Target: YjbQ family protein, from bacteria.

Target sequence: MQDLTDRVNAAVAGSGVREGLCCVFVHHTSASLILCENADPQVRGDLEAFAARLVPDGDPLFRHVDEGDDDMPAHVRTVLTHASLTIPVVDGRCDLGTWQGVYLWEHRTAAHRRRITISVMGA

Starting binder: SVTIPLAGGSEATVYYDPKTNFLRLILDLNMANDDDDSDDETLKIVIEYDKDGDLILRAMVFDKDGNLEAVKKV

The predicted pose of the binder on its target:
């Protein structure tokens, strides 16, 4: 997982928007977004372990195998999580909880490039 | 728009439309490095106007120690 919270905060702060919305969007079907506790990194470690047990790579259930053993599990994990997040902008800041972070969850095992758009809109 | 390199071969592109006050940040992330090195850097985006009223869009990247690593403007 990769922490996007700094990037989201940079976009909101740079925009000068005081009251509005911030949308985070992943342009892929095999990577996703979560809002997660950022105080203990073991929370993300446990989430990754749970996902690997729930939807293991190479599960014989899947017939779409042309893209490798990790592709359909990545699609399932993406369907079960978020392709986009909408976060309120309040008083010129993302209205995240004190221990709340925005994370990109890469579900494939091989190196990929991922495109994320952060859009800020308001007054 | 302005494009600036991030750690690990990633990059960020900032679009801003002053007519609508709409800002878009596009991240092109290299996921080959899944340790948290990118979590150690800071991105700052500044929108300002010069004395002639022309828009200056600036992006800056700082390392974990606060040292400026990159700056781009348009």
């Amino acid at each position: 997982m990769q922490d996007l919270t700094d990037r989201v905060n940079a976009a909101v702060a740079g925009s000068g928007v005081r009251e509005g919305l911030c949308c985070v969007f992943v342009h892929h079907t095999s990577a996703s977004l979560i809002l997660c506790e950022n105080a203990d990194p073991q929370v993300r470690g446990d989430l990754e372990a749970f996902a690997a047990r729930l939807v293991p790579d190479g599960d014989p259930l899947f017939r779409h195998v042309d893209e490798g053993d990790d592709d359909m599990p990545a699609h399932v994990r993406t369907v079960l999580t978020h392709a986009s997040l909408t976060i309120p902008v309040v008083d010129g800041r993302c209205d995240l909880g004190t221990w709340q972070g925005v994370y990109l969850w890469e579900h494939r095992t091989a190196a990929h490039r991922r495109r994320i758009t952060i859009s800020v809109m308001g007054a | 728009s302005v494009t600036i390199p991030l750690a690990g071969g990633s990059e960020a592109t900032v679009y801003y439309d002053p007519k609508t006050n709409f800002l878009r940040l596009i991240l092109d992330l290299n996921m080959a490095n899944d340790d948290d090195d990118s979590d150690d850097e800071t991105l700052k985006i500044v929108i300002e106007y010069d004395k002639d009223g022309d828009l200056i869009l600036r992006a800056m990247v700082f390392d974990k120690d606060g040292n400026l690593e990159a700056v781009k403007k348009v």

All structures and binding outcomes here are computed predictions, and none has been checked by experiment.

## Candidate 1

L23P+R24Q+E41K likely disfavored complex formation, by a wide margin. Binder L23 had touched target A11 and S15 and formed a backbone hydrogen bond with V120. Proline, which has no amide hydrogen to donate, kept only the S15 contact. Binder Q24 hydrogen-bonded to target S119, while K41 gave up the salt bridge to target R7. Broken strand pairing was a plausible cause.

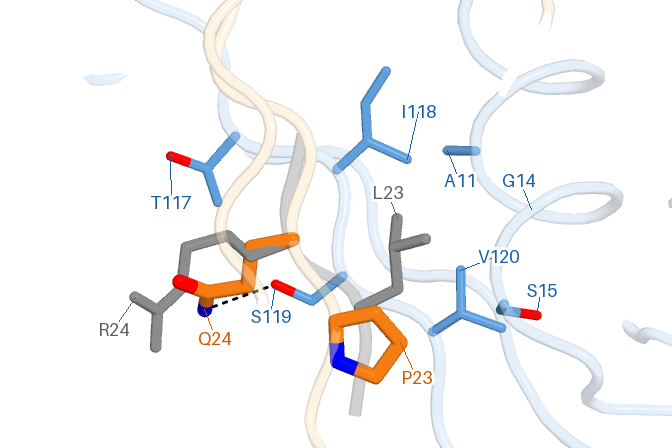
L23P and R24Q near target A11, S15, S119 and V120, with old side chains gray, new ones orange and target residues blue. Dashes in these pictures mark polar contacts in a single prediction; the text follows the consensus of the predictions, so the two can differ.

## Candidate 2

L6M+L29M+S38N yielded a binder predicted to match the incumbent, still the starting design. Binder M29 kept its backbone bond to target R114 and reached beyond I116 to Q2, L4 and L104. The binder's E41 lost its salt bridge, and the extra contacts brought no net benefit.

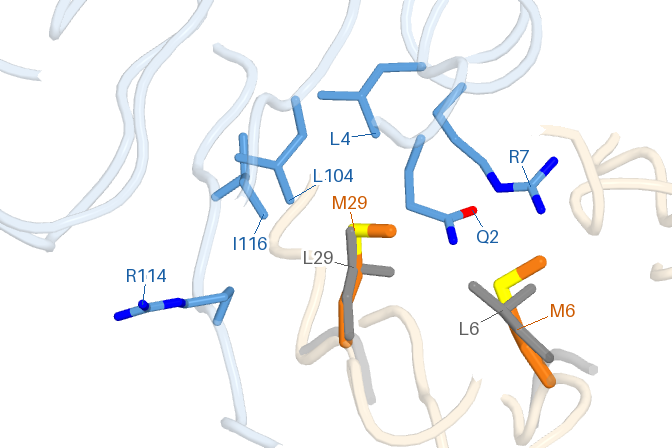
L29M and L6M beside target Q2, L4, R7, L104 and I116.

## Candidate 3

The modelled grip of I26V+L29Y+L43I neither tightened nor loosened. Binder V26 added target T117 to its R115 contact, Y29 hydrogen-bonded to target R7, and I43 behaved like the leucine it replaced. Losses elsewhere, again including the salt bridge from binder E41, may have offset the gains.

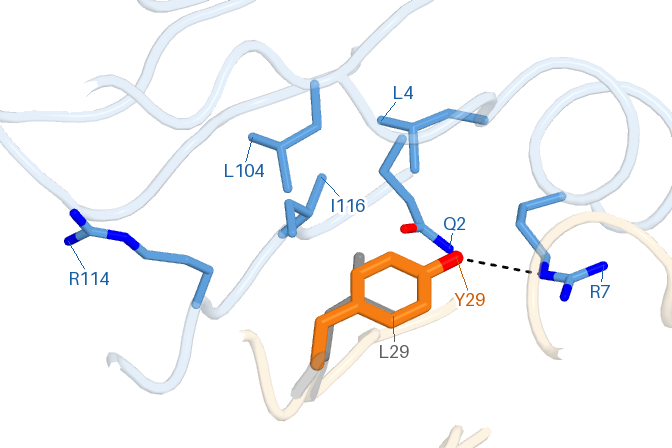
L29Y among target Q2, L4, R7 and I116.

## Candidate 4

With L23Y+L27M+T42S, predicted binding was looser. Binder Y23 added a hydrogen bond to the backbone of target A11, and M27 reached target L4 and I118. However, binder F22 lost target S119 and V120, and binder L25 lost R7. The larger side chains may have unsettled their neighbors on the strand.

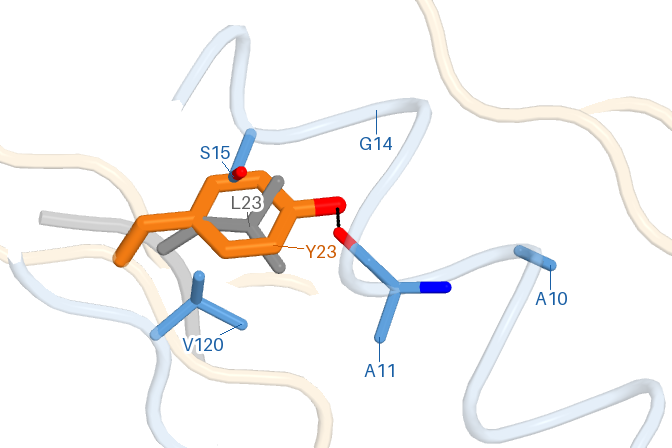
L23Y beside target A11, G14, S15 and V120.

## Candidate 5

I26M+T42N+I45F was very harmful to predicted binding. Binder M26 traded target R115 for T117. Binder F45 added A11 to its contacts with A10 and G14 on the target helix, where a bulky ring may have fitted poorly. These modest changes did not explain so large a drop.

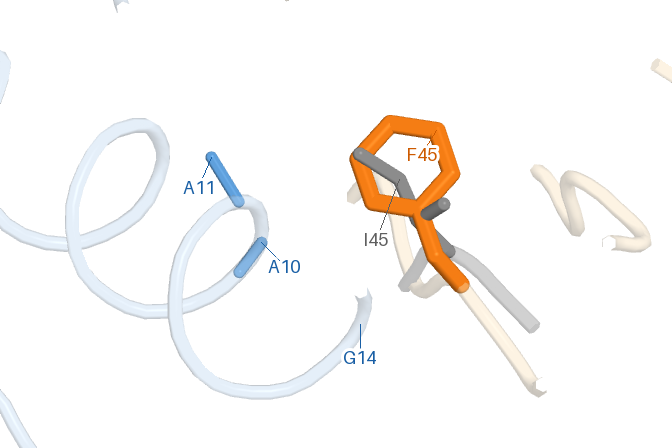
I45F over target A10, A11 and G14.

## Candidate 6

Under I26T+S38W+D39E, computed binding was essentially unaffected. Binder positions 38 and 39, on a helix, had only grazed the target. W38 now lay against target Q2 and L4 and made a backbone hydrogen bond to R7, while E39 bonded to the backbone of target D3. Binder E41 lost its salt bridge.

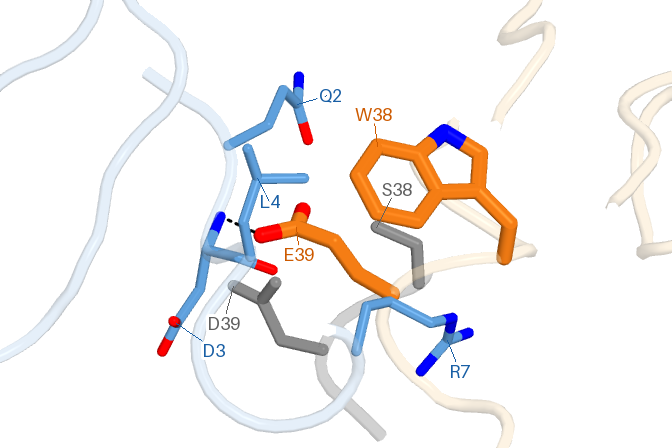
S38W and D39E near target Q2, D3, L4 and R7.

## Candidate 7

N21Q+D28Q+A32I likely left complex formation unaffected. Binder positions 21 and 32 stayed peripheral. Neutral Q28 lost the aspartate's salt bridge to target R113 and leaned on R115 instead. Binder N30 picked up a hydrogen bond to R113, perhaps compensating.

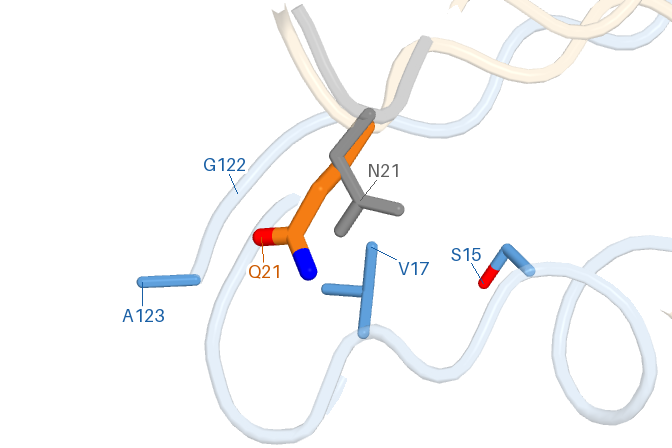
N21Q near target V17, G122 and A123.

## Candidate 8

R24Y+L25Q+D36L yielded a far looser predicted binder, with no reliable placement on the target. Binder L25 had sat among target R7, A11 and I118, pairing backbones with I118. A polar glutamine in that largely hydrophobic site was the likeliest cause, though it was not tested alone.

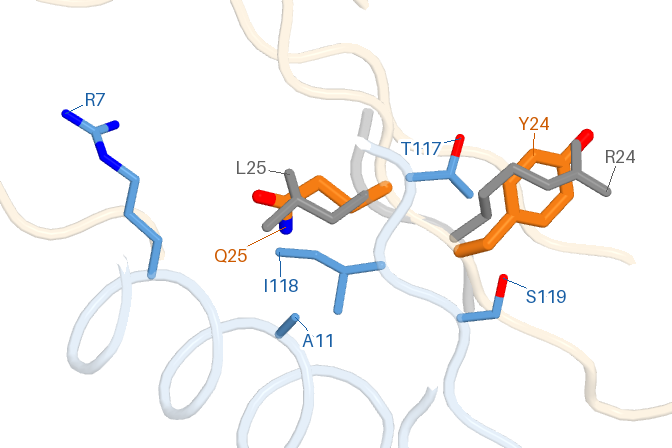
L25Q and R24Y with target R7, A11, T117 and I118.

## Candidate 9

The modelled grip of R24K+I26V+V74N tightened, and it became the incumbent. Binder K24 kept the contact with target T117, V26 touched both R115 and T117, and N74 made no steady contact. Binder T42 also settled against target D6. Valine suits a β-strand, but I26V had also appeared in the neutral candidate 3, so it could not be credited alone.

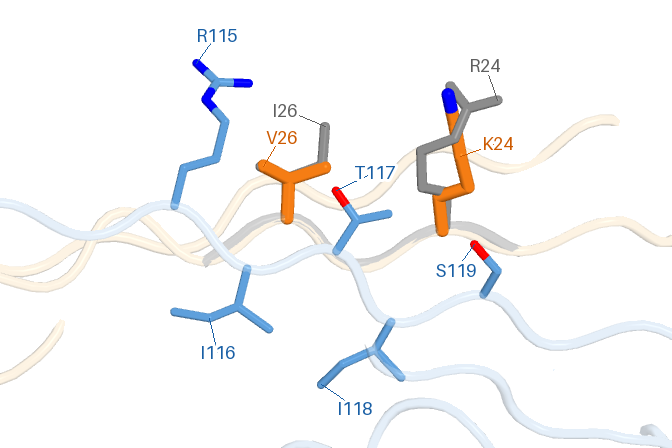
I26V and R24K beside target R115, T117 and S119.

## Candidate 10

With L27F+E41D+T42N, predicted binding was looser than the new incumbent's. Binder F27 reached target I118, while neighboring binder L25 lost both I118 and R7, suggesting that the ring crowded it. Binder D41 preserved the salt bridge to R7, but N42 left target D6.

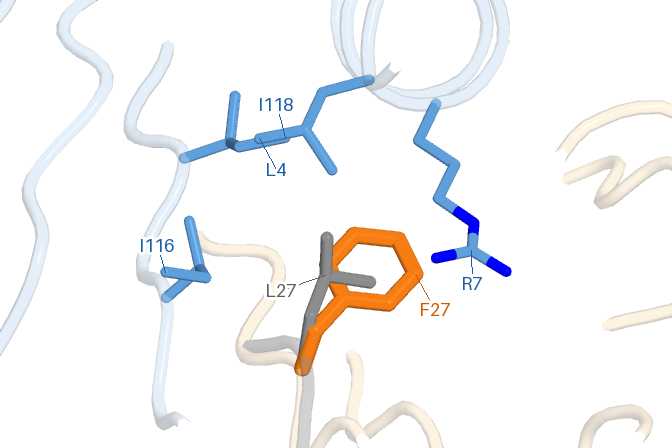
L27F among target L4, R7, I116 and I118.

## Candidate 11

L25Y+V26T+L29F was very harmful to predicted binding, and no dependable complex emerged. Threonine at binder position 26 and an aromatic ring at 29 had been tolerated in earlier candidates. Suspicion therefore fell on Y25, probably too large for the space between target A11 and I118.

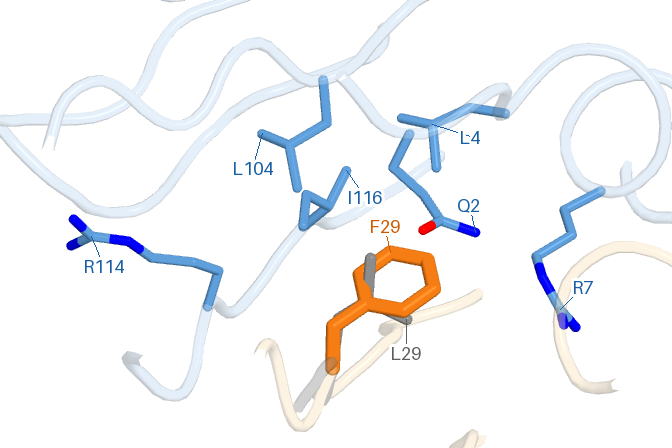
L29F with target Q2, L4, L104 and I116.

## Candidate 12

Under L23Q+K24L+L27R, computed binding was worse. The binder strand slid along the target: Q23 paired with target G122 instead of V120, binder L25 took over V120, and R27 paired with I118 instead of I116. Binder L24 met target M121. Replacing inward-facing leucines with polar residues may have removed what held the register.

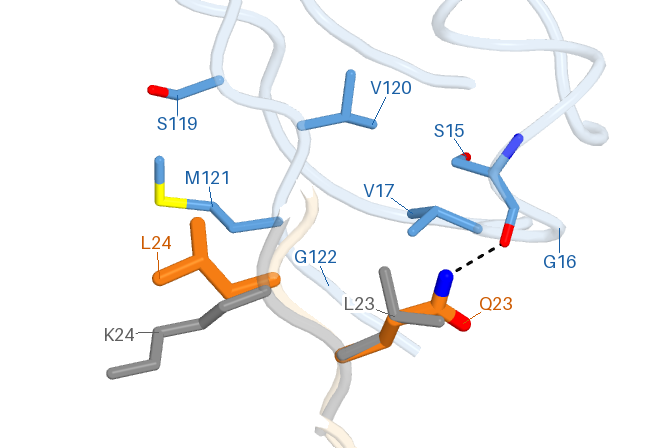
L23Q and K24L near target S15, V17, M121 and G122, with the old binder laid onto the new pose.

## Candidate 13

L27W+L29W+T42H likely disfavored complex formation, and strongly. Both tryptophans kept their backbone pairing, but binder W27 lost target R7, and W29 turned from target I116 toward Q2, L104 and E106. Binder D28 switched from target R113 to R115, and H42 hydrogen-bonded to D6. The paired indoles were probably too bulky.

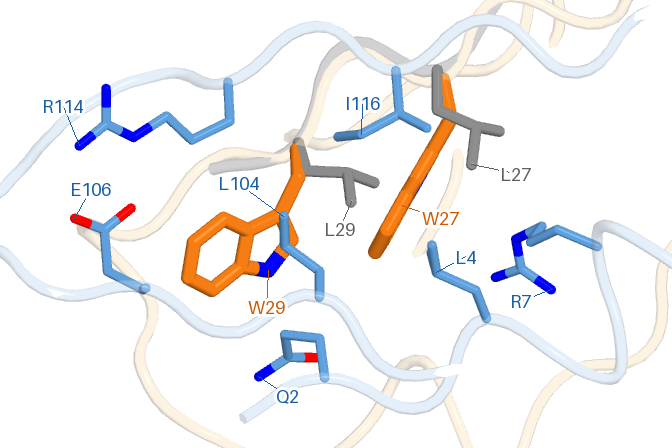
L29W and L27W among target Q2, L4, L104, E106 and I116.

## Candidate 14

S10T+L25M+E41Y yielded a looser predicted binder. Binder T10 had no steady contact, M25 kept target A11 and I118 but lost R7, and Y41 could not form the salt bridge. Binder T42 and L43 also let go of target D6, suggesting a weaker hold on the target helix.

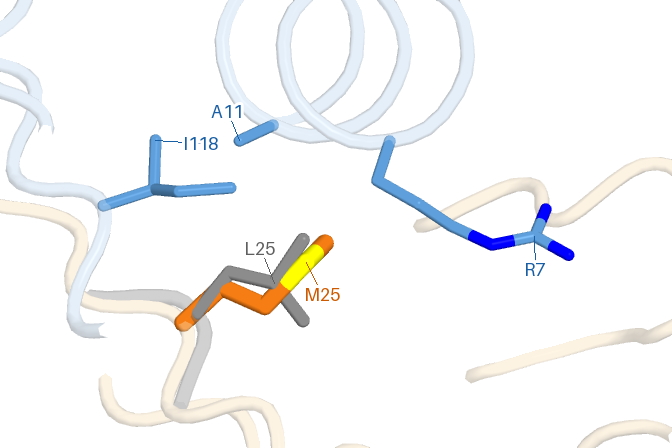
L25M beside target R7, A11 and I118.

## Candidate 15

The modelled grip of V26S+L29M+D39F loosened, and the binder sat differently. Binder S26 lost target R115 and T117, M29 paired with target I116 instead of R114, and F39 met target R7. L29M had been tolerated in candidate 2, pointing to the other substitutions, perhaps serine's weaker preference for strands.

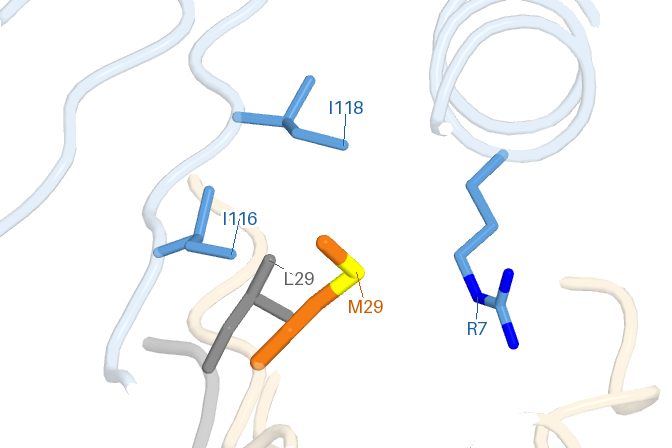
L29M near target R7, I116 and I118, with the old binder laid onto the new pose.

## Candidate 16

With A32G+T42K+L43F, predicted binding held steady. Binder F43 reproduced leucine's contacts with target D6, R7 and A10, suggesting room for various hydrophobic shapes. Binder K42 only brushed D6 despite their opposite charges, and G32 stayed peripheral.

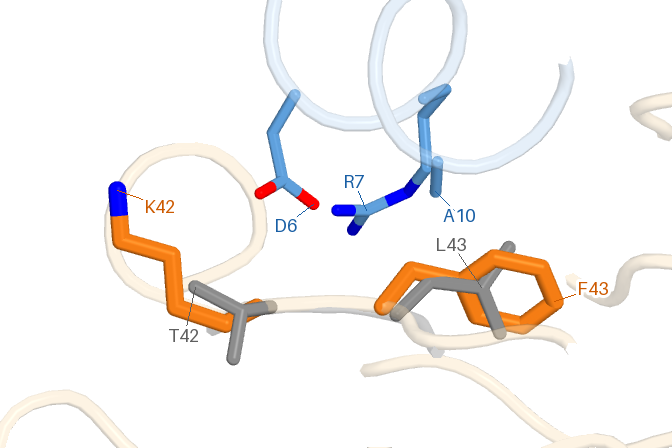
L43F and T42K beside target D6, R7 and A10.

## Candidate 17

L23Q+L25M+T42D was very harmful to predicted binding. Strand pairing survived, but binder Q23 lost target A11, gaining a bond to the S15 backbone, and M25 again lost R7. Binder D42 left target D6, possibly through charge repulsion, and binder L43 lost D6 and R7.

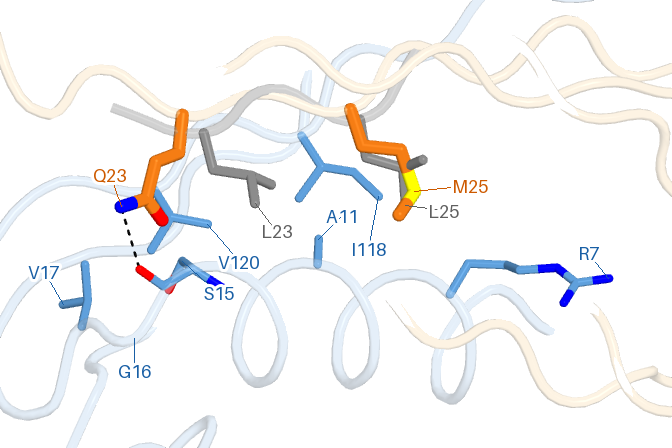
L23Q and L25M near target R7, A11, S15, I118 and V120.

## Candidate 18

Under F22V+D34L+S38F, computed binding was better, and this became the incumbent. Binder V22 gave up most of phenylalanine's contact with target S119, V120 and M121. Previously unengaged positions joined in: binder L34 touched target Q2, and F38 lay against Q2 and R7, with a backbone hydrogen bond to R7. Binder D39 also bonded to Q2. Covering this patch plausibly helped, though no substitution was isolated and tryptophan at 38 had brought no net gain in candidate 6.

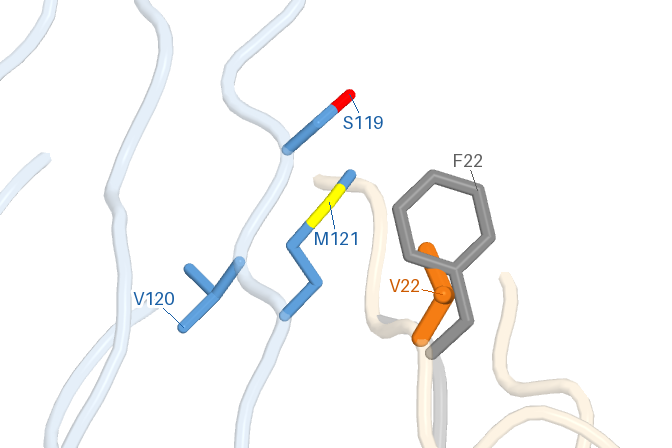
F22V beside target S119, V120 and M121.

## Final design

Candidate 18 was best overall, carrying R24K+I26V+V74N and F22V+D34L+S38F. Its predicted interface was confident and far better than the starting design's.

Final sequence: SVTIPLAGGSEATVYYDPKTNVLKLVLDLNMANLDDDFDDETLKIVIEYDKDGDLILRAMVFDKDGNLEAVKKN

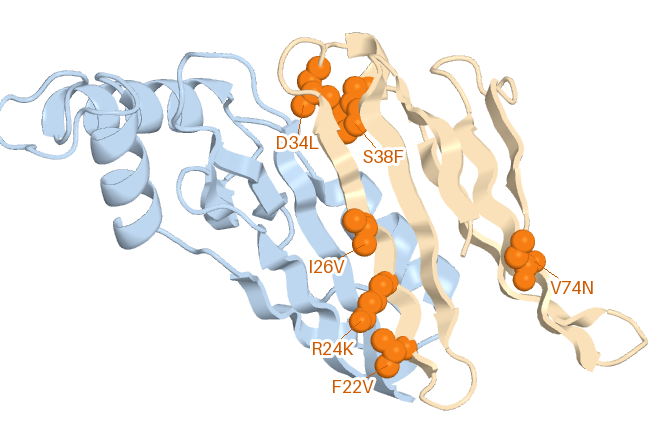
The final complex, with the target pale blue, the binder pale orange and side chains that differ from the start as orange spheres.

## What the target wants

The predictions favored a binder strand paired in register with the target's: binder L23 with V120, L25 with I118, L27 with I116 and L29 with R114, followed by loop residue M31 with H112. Leucine was preferred at binder positions 23, 25 and 27, facing the target helix around R7, A11 and S15. Every candidate that changed any of them fared worse, though always alongside other substitutions. Position 29 was more forgiving, accepting methionine or tyrosine.

Around that core, the predictions favored K24 and a β-branched residue at 26 on the binder, hydrophobic side chains at 34 and 38 near target Q2, and hydrophobic cover of the target helix from binder positions 43, 45 and 47. Binder D28 and E41 complemented target R113 and R7, although either salt bridge could be lost without a net penalty. The changes to avoid were proline in the paired strand and polar or bulky replacements for its core leucines, even when they added contacts.